A nanobody against an MmcQ/YjbR family protein

An arginine on one helix stands out at this site, meeting the nanobody through both its side chain and its backbone. It belongs to the target, an MmcQ/YjbR family DNA-binding protein from Pseudonocardia, possibly just one domain of it. Every structure and binding effect described here is predicted by computation, not measured in a laboratory.

Target: MAVIEDVRPLGAGLERSYQVYVRGRLKFRVKQIVYVAFSLDESVMGFAFPKEERAALVASEPHKFQMPSASDMRFNWVHADLAALDPTEARELVVDAWRMVVPKKLCRAYNLTHPNGPG

Starting nanobody: QVQLVESGGGLVQAGGSLRLSCAASGITSDIPSMGWYRQAPGKERELVAGIIIRRGSTYYADSVKGRFTISRDNAKNTVYLQMNSLKPEDTAVYYCAARASGSNSDTYWGQGTQVTVSS

Predicted starting complex, target first:
């Protein structure tokens, strides 16, 4: 079962990534792109995910993943219940979301130094 | 140059089974997911099944859940789609797709394999 502290260090540690709070909600950004965001109670993690694939993801594991709010349906975005995830699973989702917002070269550089993922 | 080659399509009676294969070669960049899409005449291409390569997590469109299974052979860079309990509405050209990492990511597509399900 994952908590926000299992992924918080990635928000500042991943290349070009930084953390901000917007109205009390923690977000991870690259430039102006939010690729991870948390609910106020820190139980739900929103993260960048291809919108063409998310309905299938939610359908396959509905206890872990949920469709985003109506206003967010147009974005590459999906929700996870953190408590339904293992910490390793949560970290891999964050890194995959980050990979969507940085160039291929940074993705390759990350893989070379993390052959077994974020840990 | 990533190349994806599908095989295993054909004509099958309703209730029957087929197994599609997608062999990937020329992979030089990170490929976070692979999947199967299908396109029937007069319809838009739709996701059927996907796999998150690093995690092995699988997900499915609602219309195929419980009937289709995506799997991967890491040693052969090959992704499979086992299709059971086939229905006439499954008739389509099936495409293998590989999504590359990065903010300017490309999706690579195979040429497609025809699946025809007769009643």
């Amino acid at each position: 079962m994952a908590v926000i502290e299992d992924v918080r260090p990635l928000g500042a540690g991943l290349e070009r990534s930084y953390q901000v709070y917007v109205r009390g909600r923690l977000k991870f950004r690259v430039k102006q792109i939010v690729y991870v965001a948390f609910s106020l109670d820190e139980s739900v993690m929103g993260f960048a995910f291809p919108k063409e694939e998310r309905a299938a993801l939610v359908a396959s594991e509905p206890h872990k993943f949920q469709m985003p709010s109506a206003s967010d349906m147009r974005f590459n975005w999906v929700h996870a219940d953190l408590a339904a995830l293992d910490p390793t699973e949560a970290r891999e989702l964050v890194v995959d979301a980050w990979r969507m917002v940085v160039p291929k070269k940074l993705c390759r550089a990350y893989n070379l130094t993390h052959p077994n993922g974020p840990g | 140059q990533v190349q994806l080659v599908e095989s295993g399509g054909g004509l099958v009676q309703a209730g029957g089974s087929l197994r599609l294969s997608c062999a990937a070669s020329g992979i030089t960049s990170d490929i976070p997911s692979m999947g199967w899409y299908r396109q029937a005449p007069g319809k838009e291409r739709e996701l059927v099944a996907g796999i998150i390569i690093r995690r092995g997590s699988t997900y499915y469109a609602d219309s195929v859940k419980g009937r289709f299974t995506i799997s991967r052979d890491n040693a052969k860079n090959t992704v499979y789609l086992q299709m059971n309990s086939l229905k006439p509405e499954d008739t389509a050209v099936y495409y293998c797709a590989a999504r590359a990492s990065g903010s300017n990511s490309d999706t690579y597509w195979g040429q497609g394999t025809q699946v025809t399900v007769s009643s």

Numbering is sequential along each chain, with no antibody scheme. The arginine is target R99, not to be confused with the nanobody's own R99, which reaches the acidic target E53. Each variant is compared with the parent sequence, the best design so far.

Y108→W, in CDR3, is predicted to be deleterious. The tyrosine only grazes target K104, and the larger tryptophan finds no lasting partner. So marginal a contact does little to explain the loss.

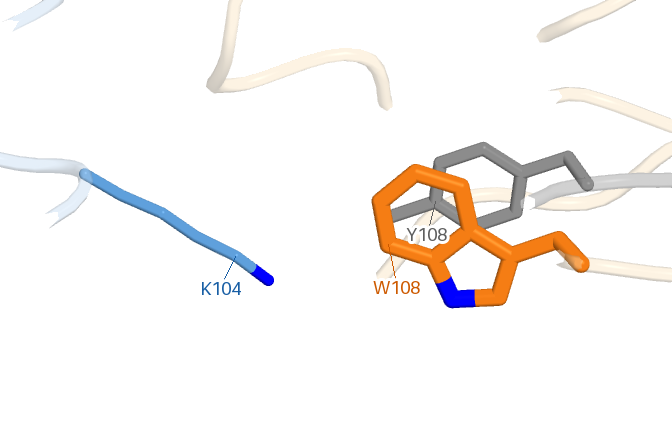
Y108→W near target K104, with the old side chain gray, the new one orange and target residues blue. Here and below, any dashes link polar atoms that lie close in one sampled model; the description keeps to bonds found in a majority of the models.

With R55→K in CDR2, predicted affinity is lower. The arginine lies against target E89 and E92 and forms salt bridges with both. Lysine keeps the charge but holds neither, the nanobody shifts, and its D30 loses a hydrogen bond to target N111. Positive charge alone evidently cannot reproduce the arrangement.

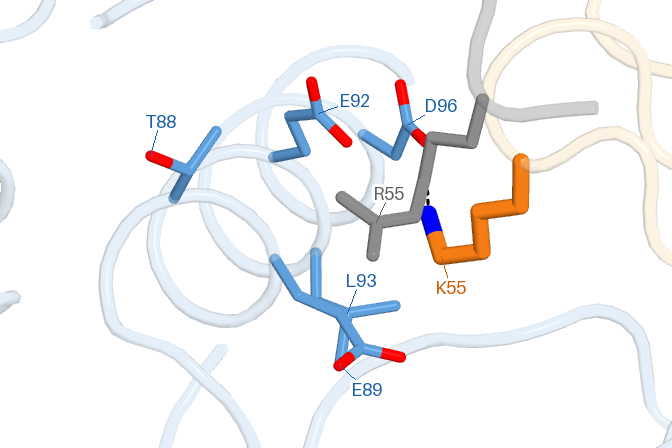
R55→K with target E89, E92 and D96.

The CDR3 substitution S105→L lowers predicted affinity. Serine brushes target K104, whereas leucine rests on target M100. That looks like a reasonable hydrophobic pairing, and the contacts leave the result unexplained.

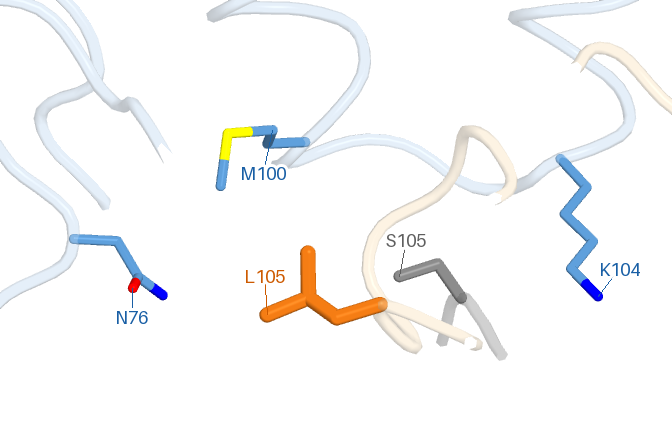
S105→L with target N76, M100 and K104.

S101→L, also in CDR3, is predicted to be deleterious. Serine fits against target R99 and C107, while leucine keeps only C107. Nanobody D30 gives up target R99 and N111 for a salt bridge with target R108, and nanobody R99 loses its bridge to target E53. The extra bulk probably disturbs the surrounding polar network.

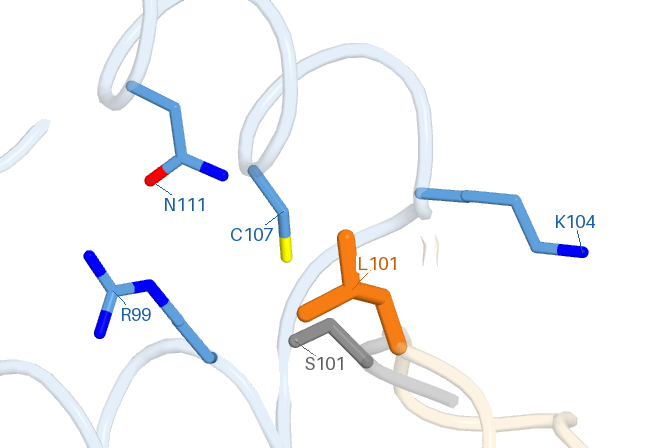
S101→L with target R99, C107 and N111.

Predicted affinity is far lower for D30→N in CDR1. The aspartate makes a salt bridge with target R99 and a hydrogen bond with target N111, and with asparagine no reliable binding pose emerges. The two side chains are nearly the same shape, which points to the negative charge as the thing that matters.

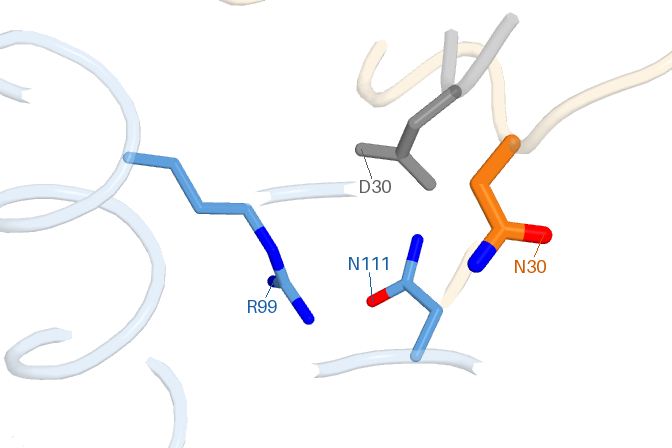
D30→N laid onto the parent pose, with target R99 and N111.

R54→N, in CDR2, gives lower predicted affinity. The arginine hydrogen-bonds to target N111, despite sitting near the like charge of target R99. Asparagine removes that apparent repulsion and bonds to target D96 instead. The long reach to N111 may be worth more than the relief.

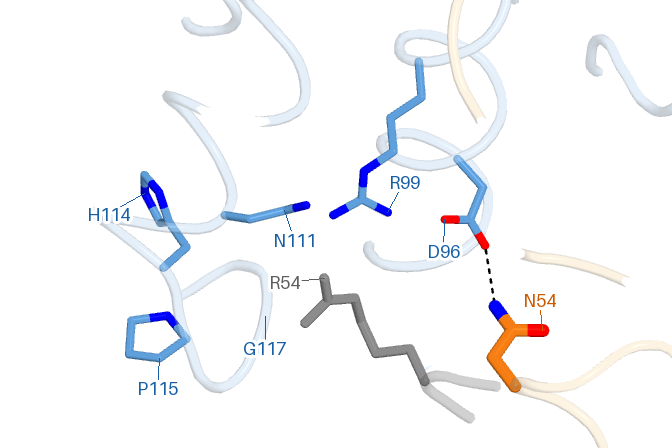
R54→N with target D96, R99 and N111.

R55→S, in CDR2, is predicted to be beneficial. Serine surrenders both salt bridges and only skims target E89 and E92, while framework Y37 gains a hydrogen bond to target E53. Exposed salt bridges often contribute little once the loss of hydration is paid for. Taken with the lysine result, this suggests that a short side chain lets the nanobody settle better than a long cation does. S55 joins the parent sequence.

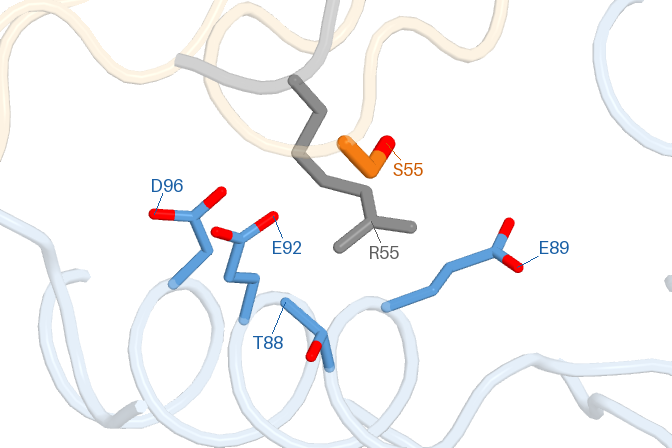
R55→S with target E89, E92 and D96.

Y59→I in CDR2 is predicted to be strongly deleterious. The tyrosine lies across target F49, E53, A56 and L57 and hydrogen-bonds to E53. Isoleucine leaves the complex without a dependable pose. It is hydrophobic too, but presumably cannot replace the broad ring and its hydroxyl.

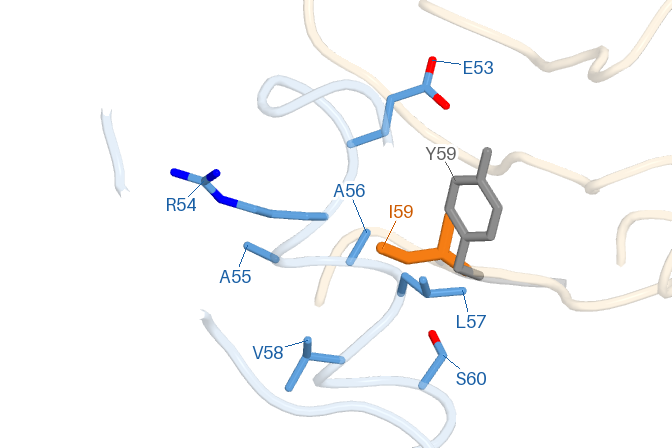
Y59→I laid onto the parent pose, with target E53, A56 and L57.

With D30→S in CDR1, predicted affinity drops sharply. In this parent the aspartate nestles against target R99 and N111, keeping its salt bridge and hydrogen bond despite the nearby negative charge of target D96. Serine, like asparagine, yields no convincing pose. Two neutral polar replacements now argue for the carboxylate.

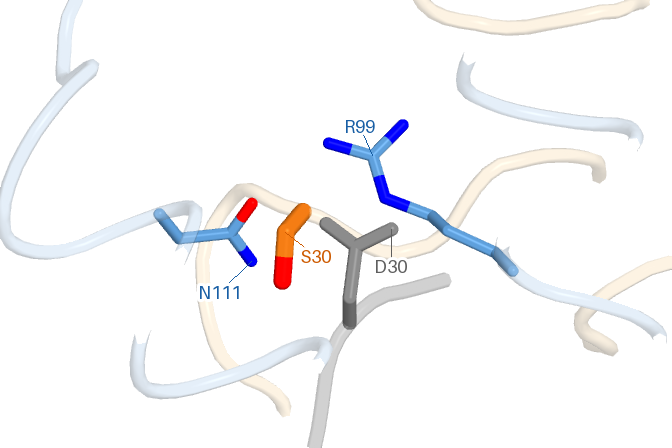
D30→S laid onto the parent pose, with target R99 and N111.

Y59→P, in CDR2, leaves predicted affinity far lower. No trustworthy pose remains once the ring's packing and its bond to target E53 are removed. Proline may also distort the strand, but the isoleucine result suggests that losing the tyrosine is enough.

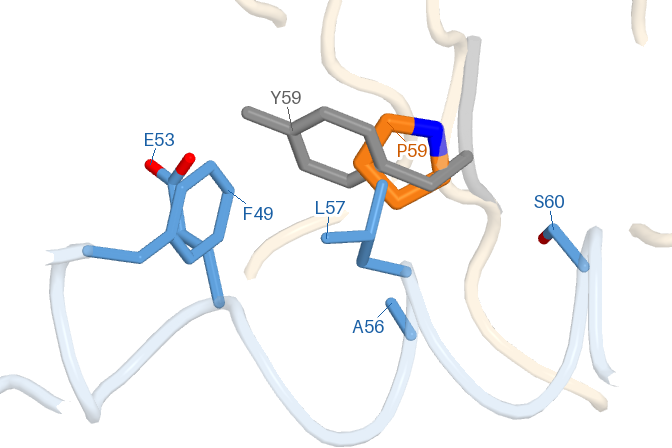
Y59→P laid onto the parent pose, with target F49, E53, A56 and L57.

The CDR3 substitution G102→D is predicted to be highly deleterious. Glycine makes a backbone-to-backbone hydrogen bond with target R99. Aspartate instead leans on target K104 and forms a salt bridge with it. The close backbone approach probably depends on glycine's small size and flexibility, and a new charge pair does not compensate.

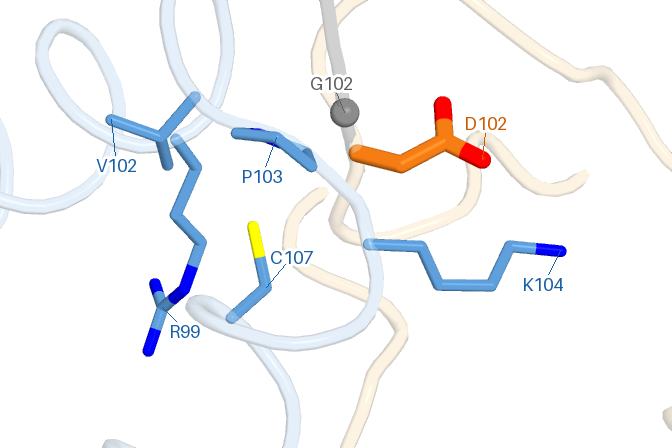
G102→D with target R99, V102 and K104.

Predicted affinity is higher with S33→T in CDR1. Serine has no steady partner, while threonine, one methyl group larger, lightly touches target F49 and E53. Elsewhere, nanobody P32 comes to rest on target D96, and nanobody S57 hydrogen-bonds to target E61. The gain may come from a snugger overall fit, and T33 is carried forward.

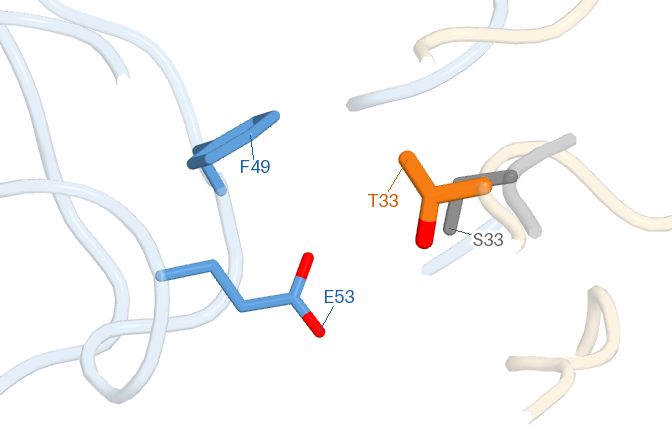
S33→T with target F49 and E53.

R99→T, in the nanobody's CDR3, greatly lowers predicted affinity. The arginine lies on target P50 and forms a salt bridge with target E53, and the short threonine scarcely reaches either. Nanobody T33 settles onto target F49, but nanobody S103 loses its packing on target V102. This acidic part of the target seems to call for a long, positive side chain.

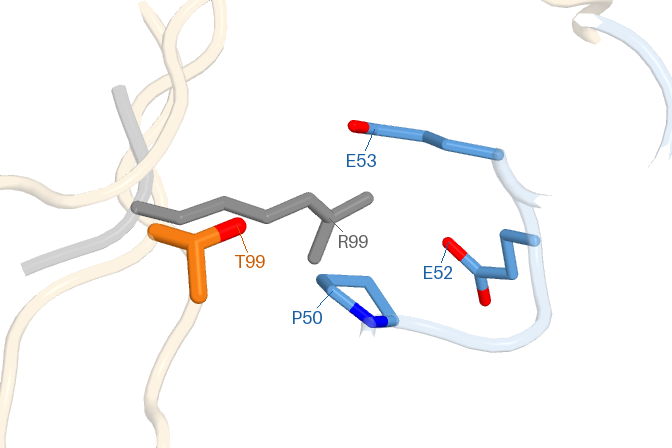
Nanobody R99→T with target P50, E52 and E53.

S101→A, in CDR3, is predicted to be neutral. Alanine sits against target R99 and C107 just as serine does, although nanobody R54 loses a salt bridge to target D96 and nanobody S57 its bond to target E61. Set beside leucine, this suggests that small size matters more than the hydroxyl. The parent sequence keeps serine.

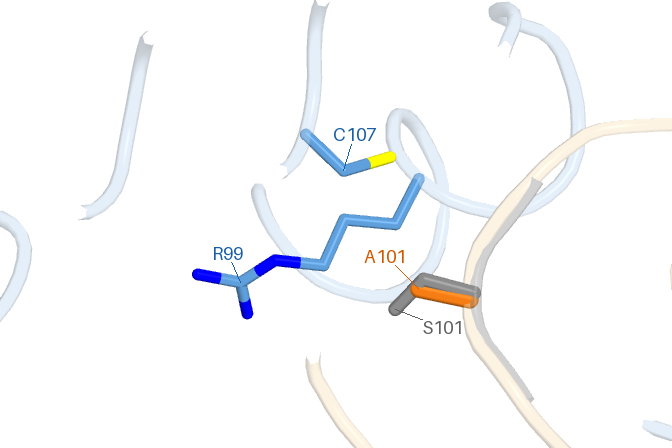
S101→A with target R99 and C107.

S57→R in CDR2 raises predicted affinity. Serine offers a hydrogen bond to target E61, whereas arginine bridges to both target E61 and E89 and lies against target F65. Nanobody R54 also gains hydrogen bonds to the backbone of target H114 and P115. These gains apparently outweigh the nearby positive charge of target K64 and the loss of packing by nanobody D30, P32 and I52. R57 enters the parent sequence.

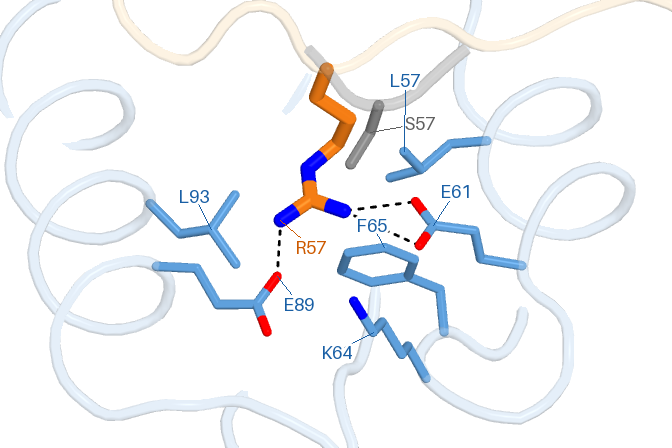
S57→R with target E61, K64, F65 and E89.

P32→L, in CDR1, is predicted to be beneficial. Proline now barely reaches target D96, while leucine fits against target P50, D96 and M100, probably covering nonpolar surface that proline leaves open. Nanobody T33 packs against and hydrogen-bonds to target E53, and nanobody I52 returns to target F49. Nanobody Y37 loses its bond to target E53, and nanobody R54 its bond to target P115. L32 is kept.

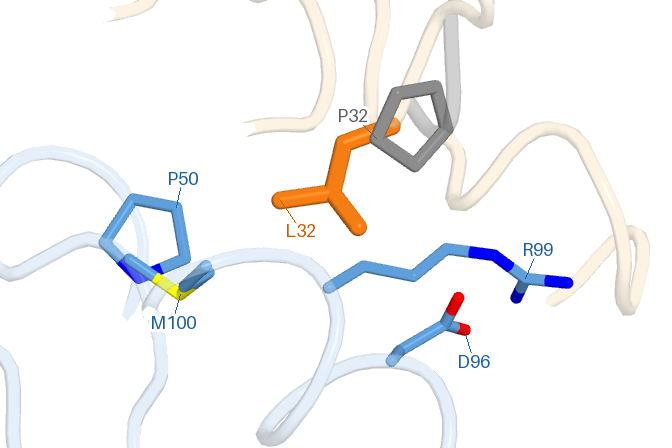
P32→L with target P50, D96 and M100.

The best design overall is P32→L + S33→T + R55→S + S57→R. Its predicted affinity is far higher than that of the starting nanobody, and its interface is modelled with confidence.

Final nanobody: QVQLVESGGGLVQAGGSLRLSCAASGITSDILTMGWYRQAPGKERELVAGIIIRSGRTYYADSVKGRFTISRDNAKNTVYLQMNSLKPEDTAVYYCAARASGSNSDTYWGQGTQVTVSS

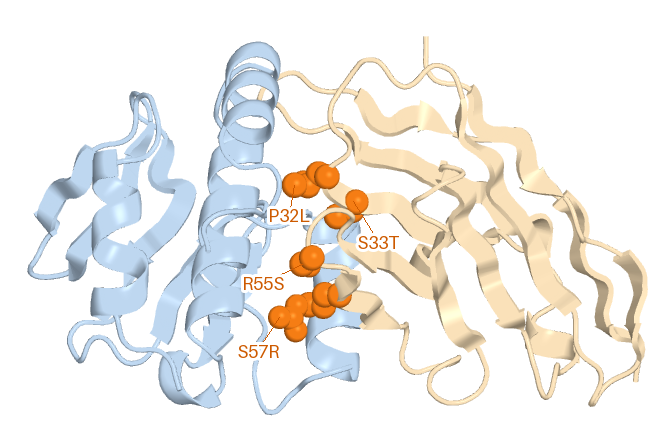
The final complex, with the target pale blue, the nanobody pale orange and the substituted side chains as orange spheres.

The predictions favor a binder that keeps four anchors. An aspartate at position 30 pairs with target R99 and N111, and a glycine at 102 bonds to the backbone of that same arginine. A tyrosine at 59 covers target F49, A56 and L57 while bonding to E53. An arginine at 99 lies on target P50 and pairs with a neighboring glutamate, E53 at the start and E52 in the final design.

Around these, the predictions favor leucine at 32 against target P50 and M100, threonine at 33 beside target E53, and arginine at 57 between target E61 and E89. Arginine is preferred to asparagine at 54, serine to either long cation at 55, and serine or alanine to leucine at 101. They disfavor neutralizing position 30, removing the ring at 59, shortening 99, and adding bulk at 101, 102, 105 or 108 in CDR3. A new salt bridge or hydrophobic contact is not enough in itself, and seems most useful where it leaves the anchors in place.